Redesigning an antibody Fv against a bacterial Mrr-like domain

A glycine at the turn out of a helix is the most distinctive residue of this site: with no side chain, it leaves its backbone open to a binder. The target is a bacterial restriction system protein containing an Mrr-like N-terminal domain, and the sequence here may be just one domain of it. Every structure and every effect on binding below comes from computation, with nothing measured by experiment.

Target: MNVWETAILKSINSLGGEAGLQQIYERLAAYIQLTEEDLTETKWGGRPAYQHQVRSHVTNLRQAGALIRISRGRYSLTEKGLRRIAA

Starting Fv: VH: QVQLQQSGPGLVKPSQTLSLTCGISGDSVSNDNPIWNWLRQSPSRGLEWLGRTLYGVKWVNDYAVSMKSRITINPDTSRNQFSLQLNSVTPEDTAVYYCARAVFIYSGGSVTLITVWGRGTLVTVSS VL: QSVLTQPPSASGTPGQRVTISCSGSSSSNGYGRVNWYQQVPGKPPKLLIYYNSGRASGVSDRFSGSKSGTSASLAISGLQSEDEADYYCEAYDRSTAAGVFGGGTKLTVL

The two are predicted to dock like this:
């Protein structure tokens, strides 16, 4: 399983099973080692590069059925998502 | 079987720091599923969540907004415990303080359950 | 004040059925995941009902939970003197990513 996907799912889990994108960005460092490159602002809008990665992986997790979008920029774990991070 | 043992003084003077410790047996404070919480209960405020600590690749602390300026929760892996410090206490901080273990489960939806509670420590803030 | 509203007290006689309500706005709690705790005087709270209606291990089937819209209910059938306790609902608070508790209901068995 992709380490970014695991970190995103674990971040949402630690926030009670649902979270907004900003909450995920802030929690993510607890579950994946972010590099200086990940923290460097992007050329498009001054946001750290890893936030773009998070959005891309969230899209993939939705398509895989591990997350559902419950409102704009807010996602919830599904049972499939929880099983993927169950120890 | 997981058990929580609380310790700390029951009387604290105003403006001092309240300090409590919660020892864990039957689990590890650094396991990545459980969430380690402090709560308190008083007649005037009822049951209040104060904050939590949990471990991923590093430690995470979340604190209630009302408590953020005064509260610290510290895990201690070598002693398998986690502590509460609350600075600058007033008589309104008089309460029974609980440590608690919560786990996240999926049961038709996402839910966090407090499955184990400490026995509680009455802390009186008085001159 | 409290996001979750419970009646401050309830009463019944042995053998009767009592219900305790827990009301909240979906905009503040939003997700239909209500837990119920029983607290006997002098003891910590004990999980009774999880996720609206699931009964915790070892809890009598005299206890049941339900939820309709933004209102949740705990029902106790066949009321017994040992049911005299405080009862708290808890719901997830989206803004804090943590639980919020109702003010509690003191149940008296007459």
């Amino acid at each position: 399983m992709n380490v970014w996907e695991t970190a995103i799912l674990k971040s949402i889990n630690s926030l009670g099973g649902e979270a907004g994108l900003q909450q995920i960005y802030e929690r993510l460092a607890a579950y994946i080692q972010l590099t200086e490159e990940d923290l460097t602002e992007t050329k498009w809008g001054g946001r750290p590069a890893y936030q773009h990665q998070v959005r891309s992986h969230v899209t993939n997790l939705r398509q895989a059925g591990a997350l559902i979008r419950i409102s704009r920029g807010r996602y919830s774990l599904t049972e499939k998502g929880l099983r993927r991070i169950a120890a | 079987q997981v058990q929580l043992q609380q310790s700390g003084p029951g009387l604290v003077k105003p403006s001092q720091t309240l300090s409590l410790t919660c020892g864990i047996s039957g689990d590890s404070v650094s396991n990545d599923n459980p969430i380690w919480n402090w709560l308190r209960q008083s007649p005037s405020r009822g049951l209040e969540w104060l904050g939590r600590t949990l471990y991923g690749v590093k430690w995470v602390n979340d604190y209630a907004v009302s408590m953020k300026s005064r509260i610290t929760i510290n895990p201690d892996t070598s002693r398998n415990q986690f502590s509460l410090q609350l600075n600058s206490v007033t008589p309104e901080d008089t309460a029974v303080y609980y440590c608690a273990r919560a786990v996240f489960i999926y049961s038709g939806g996402s839910v966090t359950l407090i499955t184990v509670w400490g026995r509680g420590t009455l802390v009186t803030v008085s001159s | 004040q409290s996001v979750l509203t419970q009646p401050p007290s309830a009463s019944g006689t042995p053998g009767q059925r009592v219900t305790i309500s827990c009301s909240g706005s979906s905009s503040s709690n939003g997700y239909g995941r209500v837990n119920w705790y029983q607290q006997v005087p002098g003891k910590p709270p004990k999980l009774l009902i999880y996720y609206n209606s699931g009964r915790a291990s070892g809890v009598s089937d005299r206890f049941s939970g339900s939820k309709s819209g933004t209102s949740a209910s705990l029902a106790i059938s066949g009321l017994q003197s040992e049911d005299e306790a405080d009862y708290y609902c808890e719901a997830y608070d989206r803004s804090t990513a943590a639980g919020v508790f109702g003010g509690g209901t003191k149940l008296t068995v007459l």

Numbering runs sequentially along each chain. Antibody residues carry VH or VL, and all others belong to the target. At the start, VL covers that glycine, Gly16, with its neighbours Leu15 and Glu18. CDR-H2 lies along the helix bearing Arg27, Ala30 and Tyr31, CDR-H1 meets Lys10, and CDR-H3 reaches towards Leu82. Each design is made from, and compared with, the working design, the best so far.

We begin with VL p.Tyr92Leu in CDR-L3, where the tyrosine hydrogen-bonds to the Leu15 backbone and rests against Leu15, Gly16 and Glu18. Computed binding goes up. The leucine keeps Gly16 and Glu18 but gives up Leu15, and VL Arg33 loses its hydrogen bond to Gly16 and its salt bridge with Glu18. Those losses do not explain a gain; perhaps a smaller, nonaromatic side chain sits more comfortably on the turn. This becomes the working design.

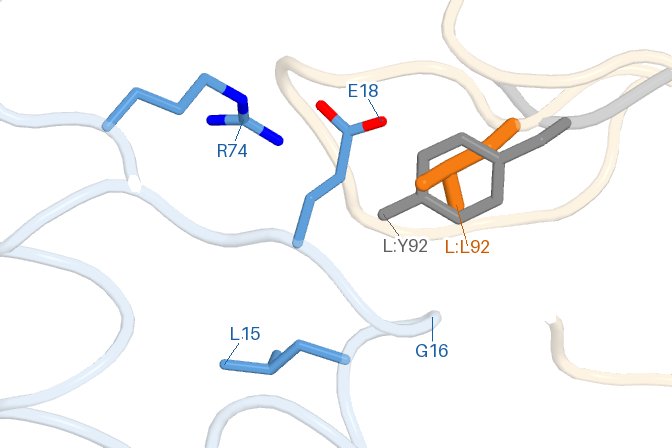
VL p.Tyr92Leu beside Leu15, Gly16, Glu18 and Arg74, with the old side chain gray, the new one orange and target residues blue. Only one of the repeated predictions is pictured each time, with dashes for its possible hydrogen bonds; a bond that most other predictions lack is treated as absent in the text.

VH p.Leu54His alters a CDR-H2 leucine that touches Ser14 in the starting model and now leans on Tyr31. The mutation is predicted to impair binding greatly. The histidine stays against Tyr31 and even hydrogen-bonds to it, but that bond may not repay the cost of taking a polar ring out of water. The leucine stays.

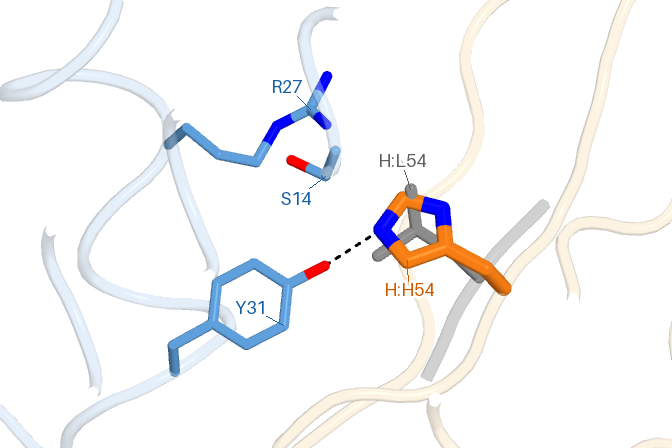
VH p.Leu54His with Ser14, Arg27 and Tyr31.

In the same loop, VH p.Val57Ser replaces a valine that nestles against Tyr31 and Ile32 while its main chain hydrogen-bonds to that of Ala30. Computed binding goes down. Serine preserves the main-chain bond and adds one to the Tyr31 backbone, but the nonpolar contacts disappear, as does the contact of VH Lys58 with Ala29. Covering this hydrophobic patch seems worth more than an extra hydrogen bond, and the valine is retained.

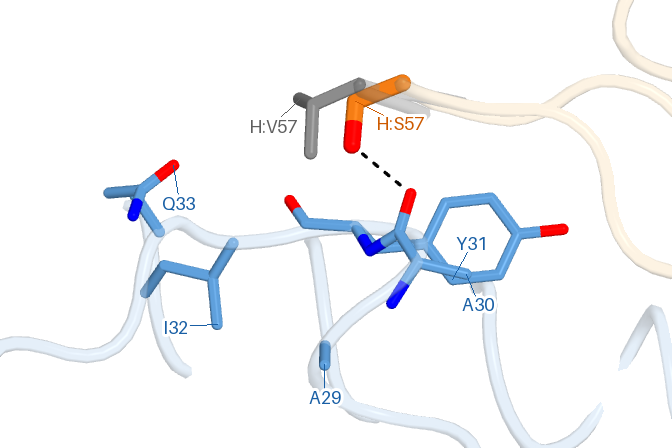
VH p.Val57Ser with the target stretch from Ala29 to Gln33.

VL p.Leu92Ala trims the side chain lying over Gly16 and Glu18. Computed binding falls sharply. The complex cannot be modelled with confidence, so there are no new contacts to read, but a methyl group is plausibly too small to cover the turn. The working design is unchanged.

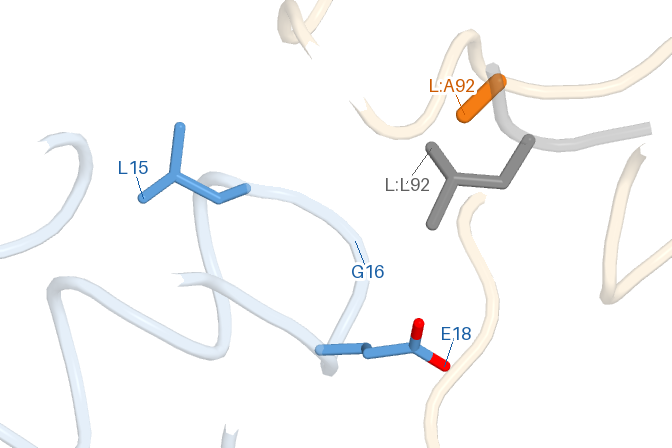
VL p.Leu92Ala near Leu15, Gly16 and Glu18.

The next design pairs VH p.Gly56Met with VH p.Val57His. The glycine only grazes Ala30 and Tyr31, while the valine supplies the main-chain bond to Ala30 and the contacts with Tyr31 and Ile32. Together they are predicted to impair binding severely, and no reliable pose emerges. Added bulk could crowd the helix, or losing glycine could reshape the loop, but the two mutations cannot be judged separately. Neither is kept.

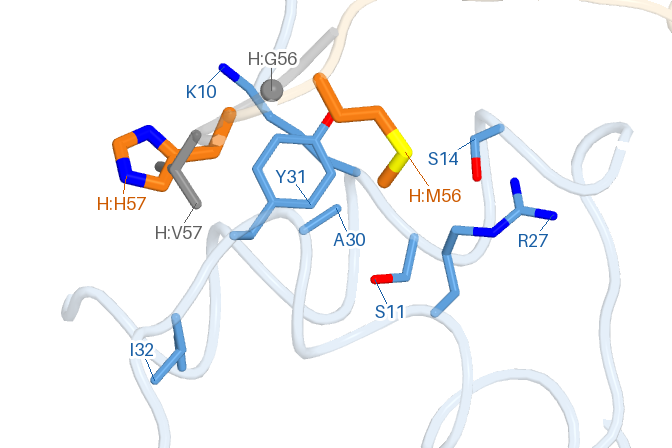
VH p.Gly56Met and VH p.Val57His with nearby target residues, including Arg27, Ala30, Tyr31 and Ile32.

In CDR-H3, VH p.Phe104Gln swaps out a ring that lies against Asn13 and Leu82. Computed binding is about the same. Glutamine holds on to Asn13 and exchanges Leu82 for Gly16, which suggests that an aromatic ring is dispensable in this arrangement. With nothing gained, the phenylalanine remains.

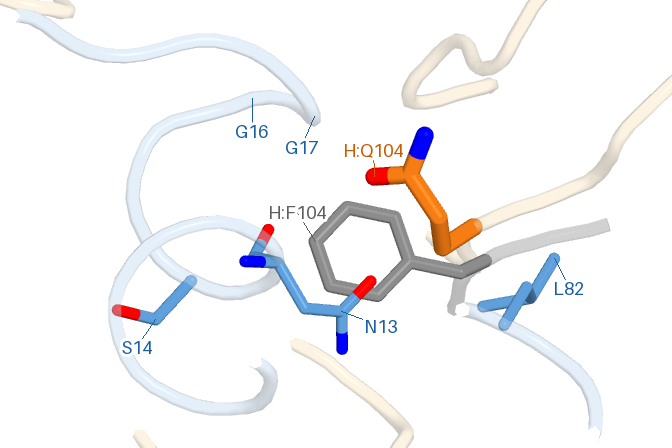
VH p.Phe104Gln among Asn13, Ser14, Gly16, Gly17 and Leu82.

VH p.Asp32Glu lengthens the CDR-H1 acid that forms a salt bridge with Lys10. This is predicted to improve binding. Glutamate makes the same bridge, so any advantage presumably lies in geometry, with the extra methylene letting the carboxylate reach the lysine more easily. The mutation joins the working design.

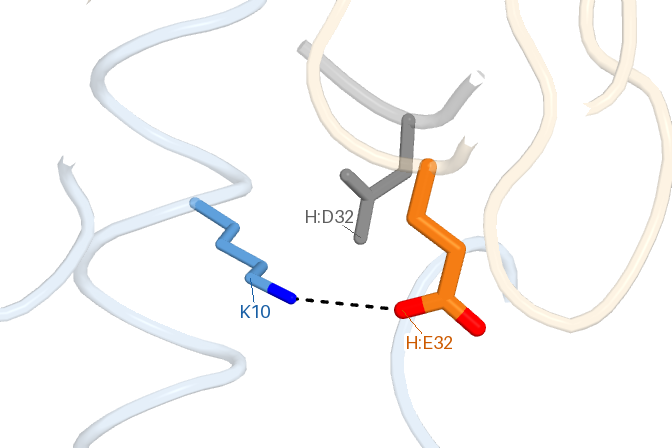
VH p.Asp32Glu opposite Lys10.

VH p.Leu54His now returns on this background, again replacing a leucine that rests on Tyr31. Computed binding goes down steeply. The histidine hydrogen-bonds to Tyr31, this time without the close packing. The repeat supports the idea that a nonpolar contact suits this spot better, and the leucine is left in place.

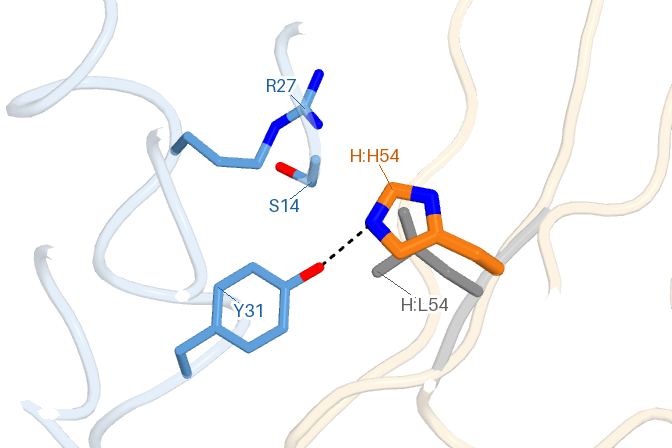
VH p.Leu54His in the VH Glu32 background, with Ser14, Arg27 and Tyr31.

VH p.Gly56Leu comes together with VH p.Phe104Met, changing the glycine that skims Ala30 and Tyr31 and the ring that touches Asn13 and Leu82. The pair is predicted to impair binding heavily, and the model leaves the Fv's placement uncertain. Since VH 104 tolerated glutamine, and the earlier design with a large residue at VH 56 also fared badly, suspicion falls on the lost glycine. That mutation is not tested alone, however. Both are dropped.

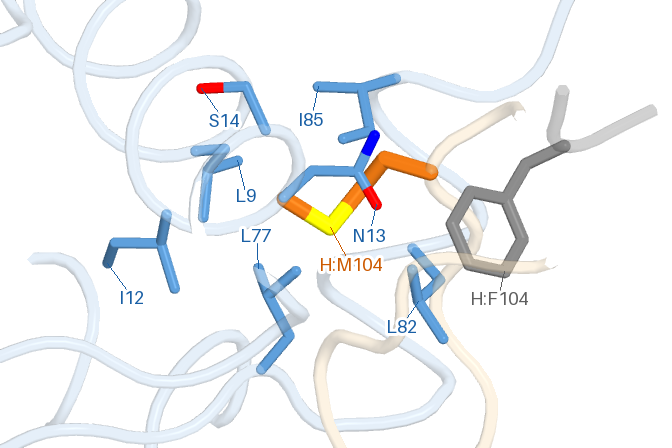
VH p.Phe104Met, laid onto the earlier design's pose, with target residues including Ile12, Asn13, Leu77 and Leu82.

Two tyrosines change at once in VH p.Tyr55Phe and VL p.Tyr51Thr. The VH tyrosine, in CDR-H2, has no persistent target contact; the VL tyrosine, in CDR-L2, sits against Gly17 and hydrogen-bonds to its backbone. Computed binding goes up by a large margin. VH Phe55 merely brushes Tyr31 and VL Thr51 makes no lasting contact, so the local contacts do not account for the gain, and neither mutation can claim it alone.

Both enter the working design, whose model differs elsewhere too. The main chains of VH Phe104 and VH Tyr106 now hydrogen-bond to that of Ala87, and VL Arg33 again bonds to Gly16. One possibility is that the pair lets the loops settle differently on the target.

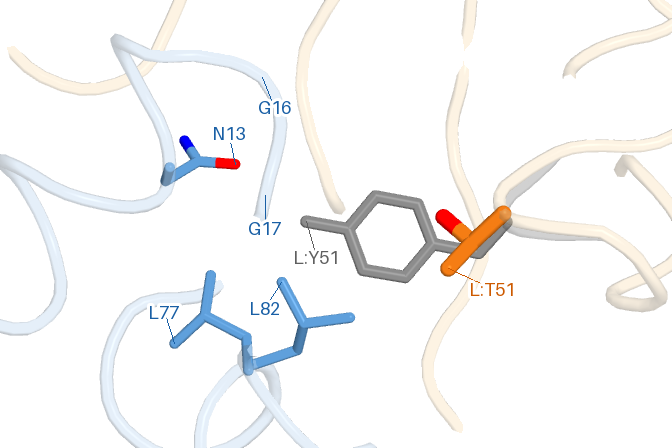
VL p.Tyr51Thr near Asn13, Gly16, Gly17, Leu77 and Leu82.

VL p.Arg33Ile removes the CDR-L1 arginine and its hydrogen bond to the Gly16 backbone. A large drop in computed binding follows. Isoleucine finds no stable partner, and the pose shifts. VH Arg52 gains a hydrogen bond to the Ser14 backbone, VH Tyr106 slides from Arg83 to Glu79 and Leu82, and the CDR-H3 bonds to Ala87 are lost. The long, polar arginine probably helps hold the Fv in register, and it stays.

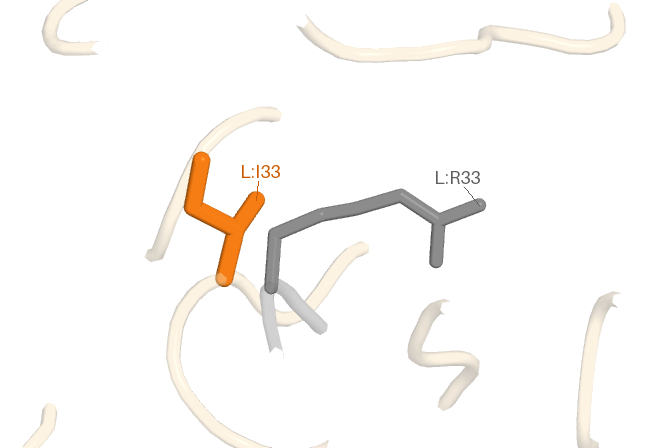
VL p.Arg33Ile, with the old binder laid onto the new pose and no target residue near enough to draw.

VL p.Leu92Phe puts a ring back where leucine covers Gly16 and Glu18. It is predicted to impair binding markedly. Phenylalanine touches Gly16 but not Glu18, and the Fv shifts, with VH Tyr106 moving from Arg83 to Glu79 and the Ala87 bonds breaking. Leucine has now outperformed alanine and both aromatics tried, which points to a need for a medium-sized side chain. The mutation is set aside.

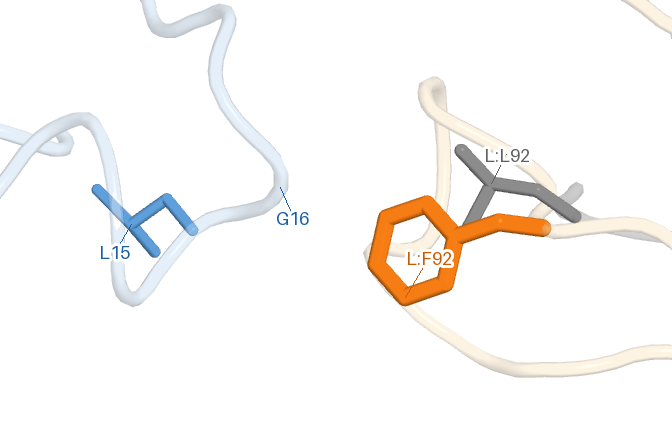
VL p.Leu92Phe with Leu15 and Gly16, the old binder laid onto the new pose.

VH p.Val57Leu is combined with VH p.Tyr106Asp. The valine contacts Ala30, Tyr31 and Ile32 and bonds to the Ala30 main chain; the tyrosine lies along Arg83 and makes its own main-chain bond to Ala87. Computed binding goes far down, with no trustworthy pose. Leucine may fit the valine's patch poorly, or a short acid may be unwelcome near the target's C-terminus. The pairing leaves this open, and neither is carried forward.

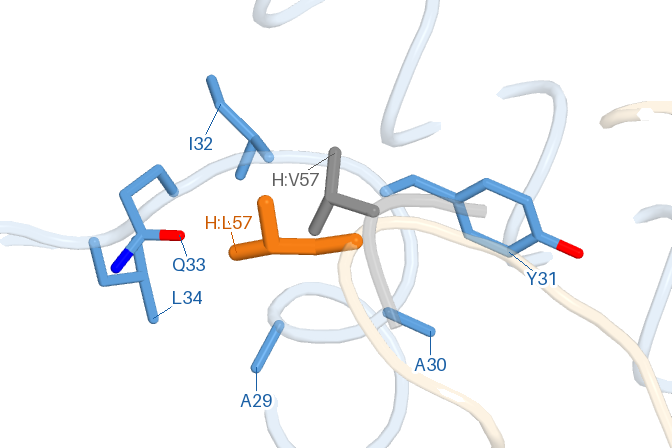
VH p.Val57Leu, laid onto the earlier design's pose, with the target stretch from Ala29 to Leu34.

VH p.Tyr106Arg alone changes that same tyrosine, with its Arg83 contact and Ala87 bond. Computed binding holds roughly steady. Arginine preserves the Ala87 bond, touches Ala86 and hydrogen-bonds to the Arg83 backbone. Its new contacts seem to make up for the lost ring, and the main-chain bond needs no particular side chain. The working design keeps tyrosine.

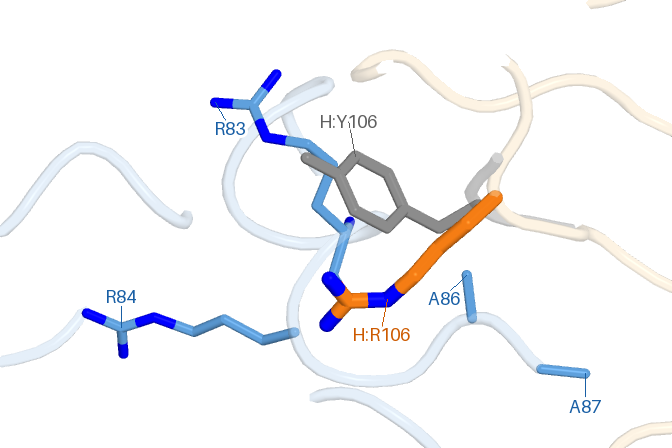
VH p.Tyr106Arg beside Arg83, Arg84, Ala86 and Ala87.

VH p.Glu32Thr takes away the acid paired with Lys10. The predicted loss of binding is large. The Fv adopts a different pose, in which the threonine hydrogen-bonds to the backbone of the target's Leu34. Short and neutral, it cannot form the salt bridge that either acid makes, suggesting that this charge pair helps orient the antibody. Glutamate is retained.

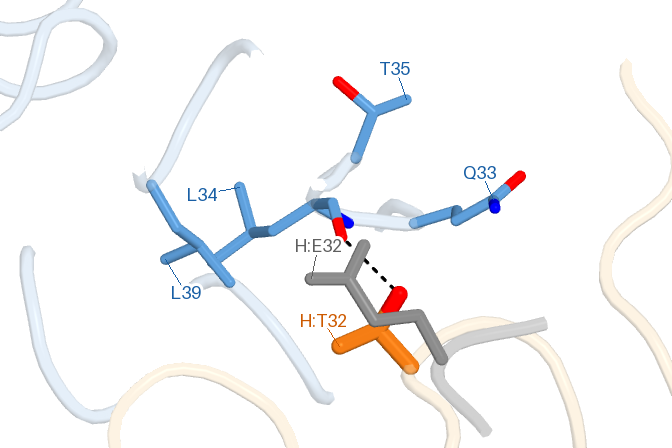
VH p.Glu32Thr with target Gln33, Leu34, Thr35 and Leu39, the old binder laid onto the new pose.

VH p.Val60Lys and VL p.Leu92Ile replace a valine resting on Arg27 and Ala30 and the leucine over Gly16 and Glu18. Computed binding goes down sharply, and the pose is too uncertain to interpret. Lysine would add positive charge near Arg27, already close to VH Arg52, while isoleucine branches nearer the backbone than leucine and might fit the turn badly. Either could be responsible, and neither is adopted.

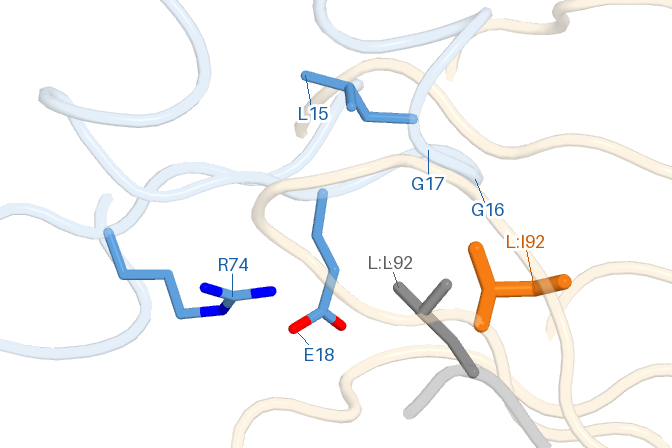
VL p.Leu92Ile, laid onto the earlier design's pose, with Leu15, Gly16, Gly17, Glu18 and Arg74.

The best design overall carries VH p.Asp32Glu, VH p.Tyr55Phe, VL p.Tyr51Thr and VL p.Tyr92Leu. Its computed binding is far above that of the start, and its interface is modelled with confidence.

Final Fv: VH: QVQLQQSGPGLVKPSQTLSLTCGISGDSVSNENPIWNWLRQSPSRGLEWLGRTLFGVKWVNDYAVSMKSRITINPDTSRNQFSLQLNSVTPEDTAVYYCARAVFIYSGGSVTLITVWGRGTLVTVSS VL: QSVLTQPPSASGTPGQRVTISCSGSSSSNGYGRVNWYQQVPGKPPKLLIYTNSGRASGVSDRFSGSKSGTSASLAISGLQSEDEADYYCEALDRSTAAGVFGGGTKLTVL

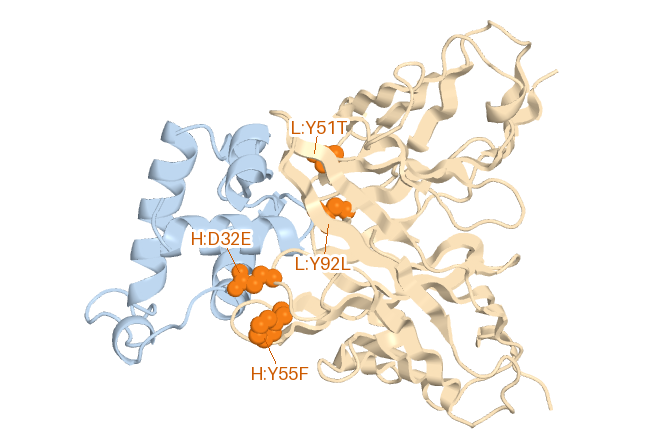
The whole final complex, with the target pale blue, the binder pale orange and side chains that differ from the start as orange spheres.

The predictions favor an acid at VH 32 for Lys10, preferably glutamate, and nonpolar side chains facing the Ala30 to Ile32 patch, namely leucine at VH 54 and valine at VH 57. At the Gly16 turn they favor leucine at VL 92 and an arginine at VL 33 that can reach the backbone. VH Phe55 and VL Thr51 are favored as a pair. CDR-H3 holds Ala87 through its main chain, and its side chains look more negotiable, with glutamine tolerated at VH 104 in an earlier arrangement and arginine at VH 106. The salt bridges from VH Asp62 to Arg27 and from VL Arg94 to Glu18 also support the modelled interface, as does VH Val111 against Leu82, though none is tested by mutation.

The models argue against trading hydrophobic contact near Tyr31 for a hydrogen bond, removing the charge at VH 32 or VL 33, and placing a tiny or aromatic residue at VL 92. More tentatively, since these appear only in paired mutations, they disfavor bulk at VH 56, larger residues at VH 57, an acid at VH 106 and added positive charge beside Arg27.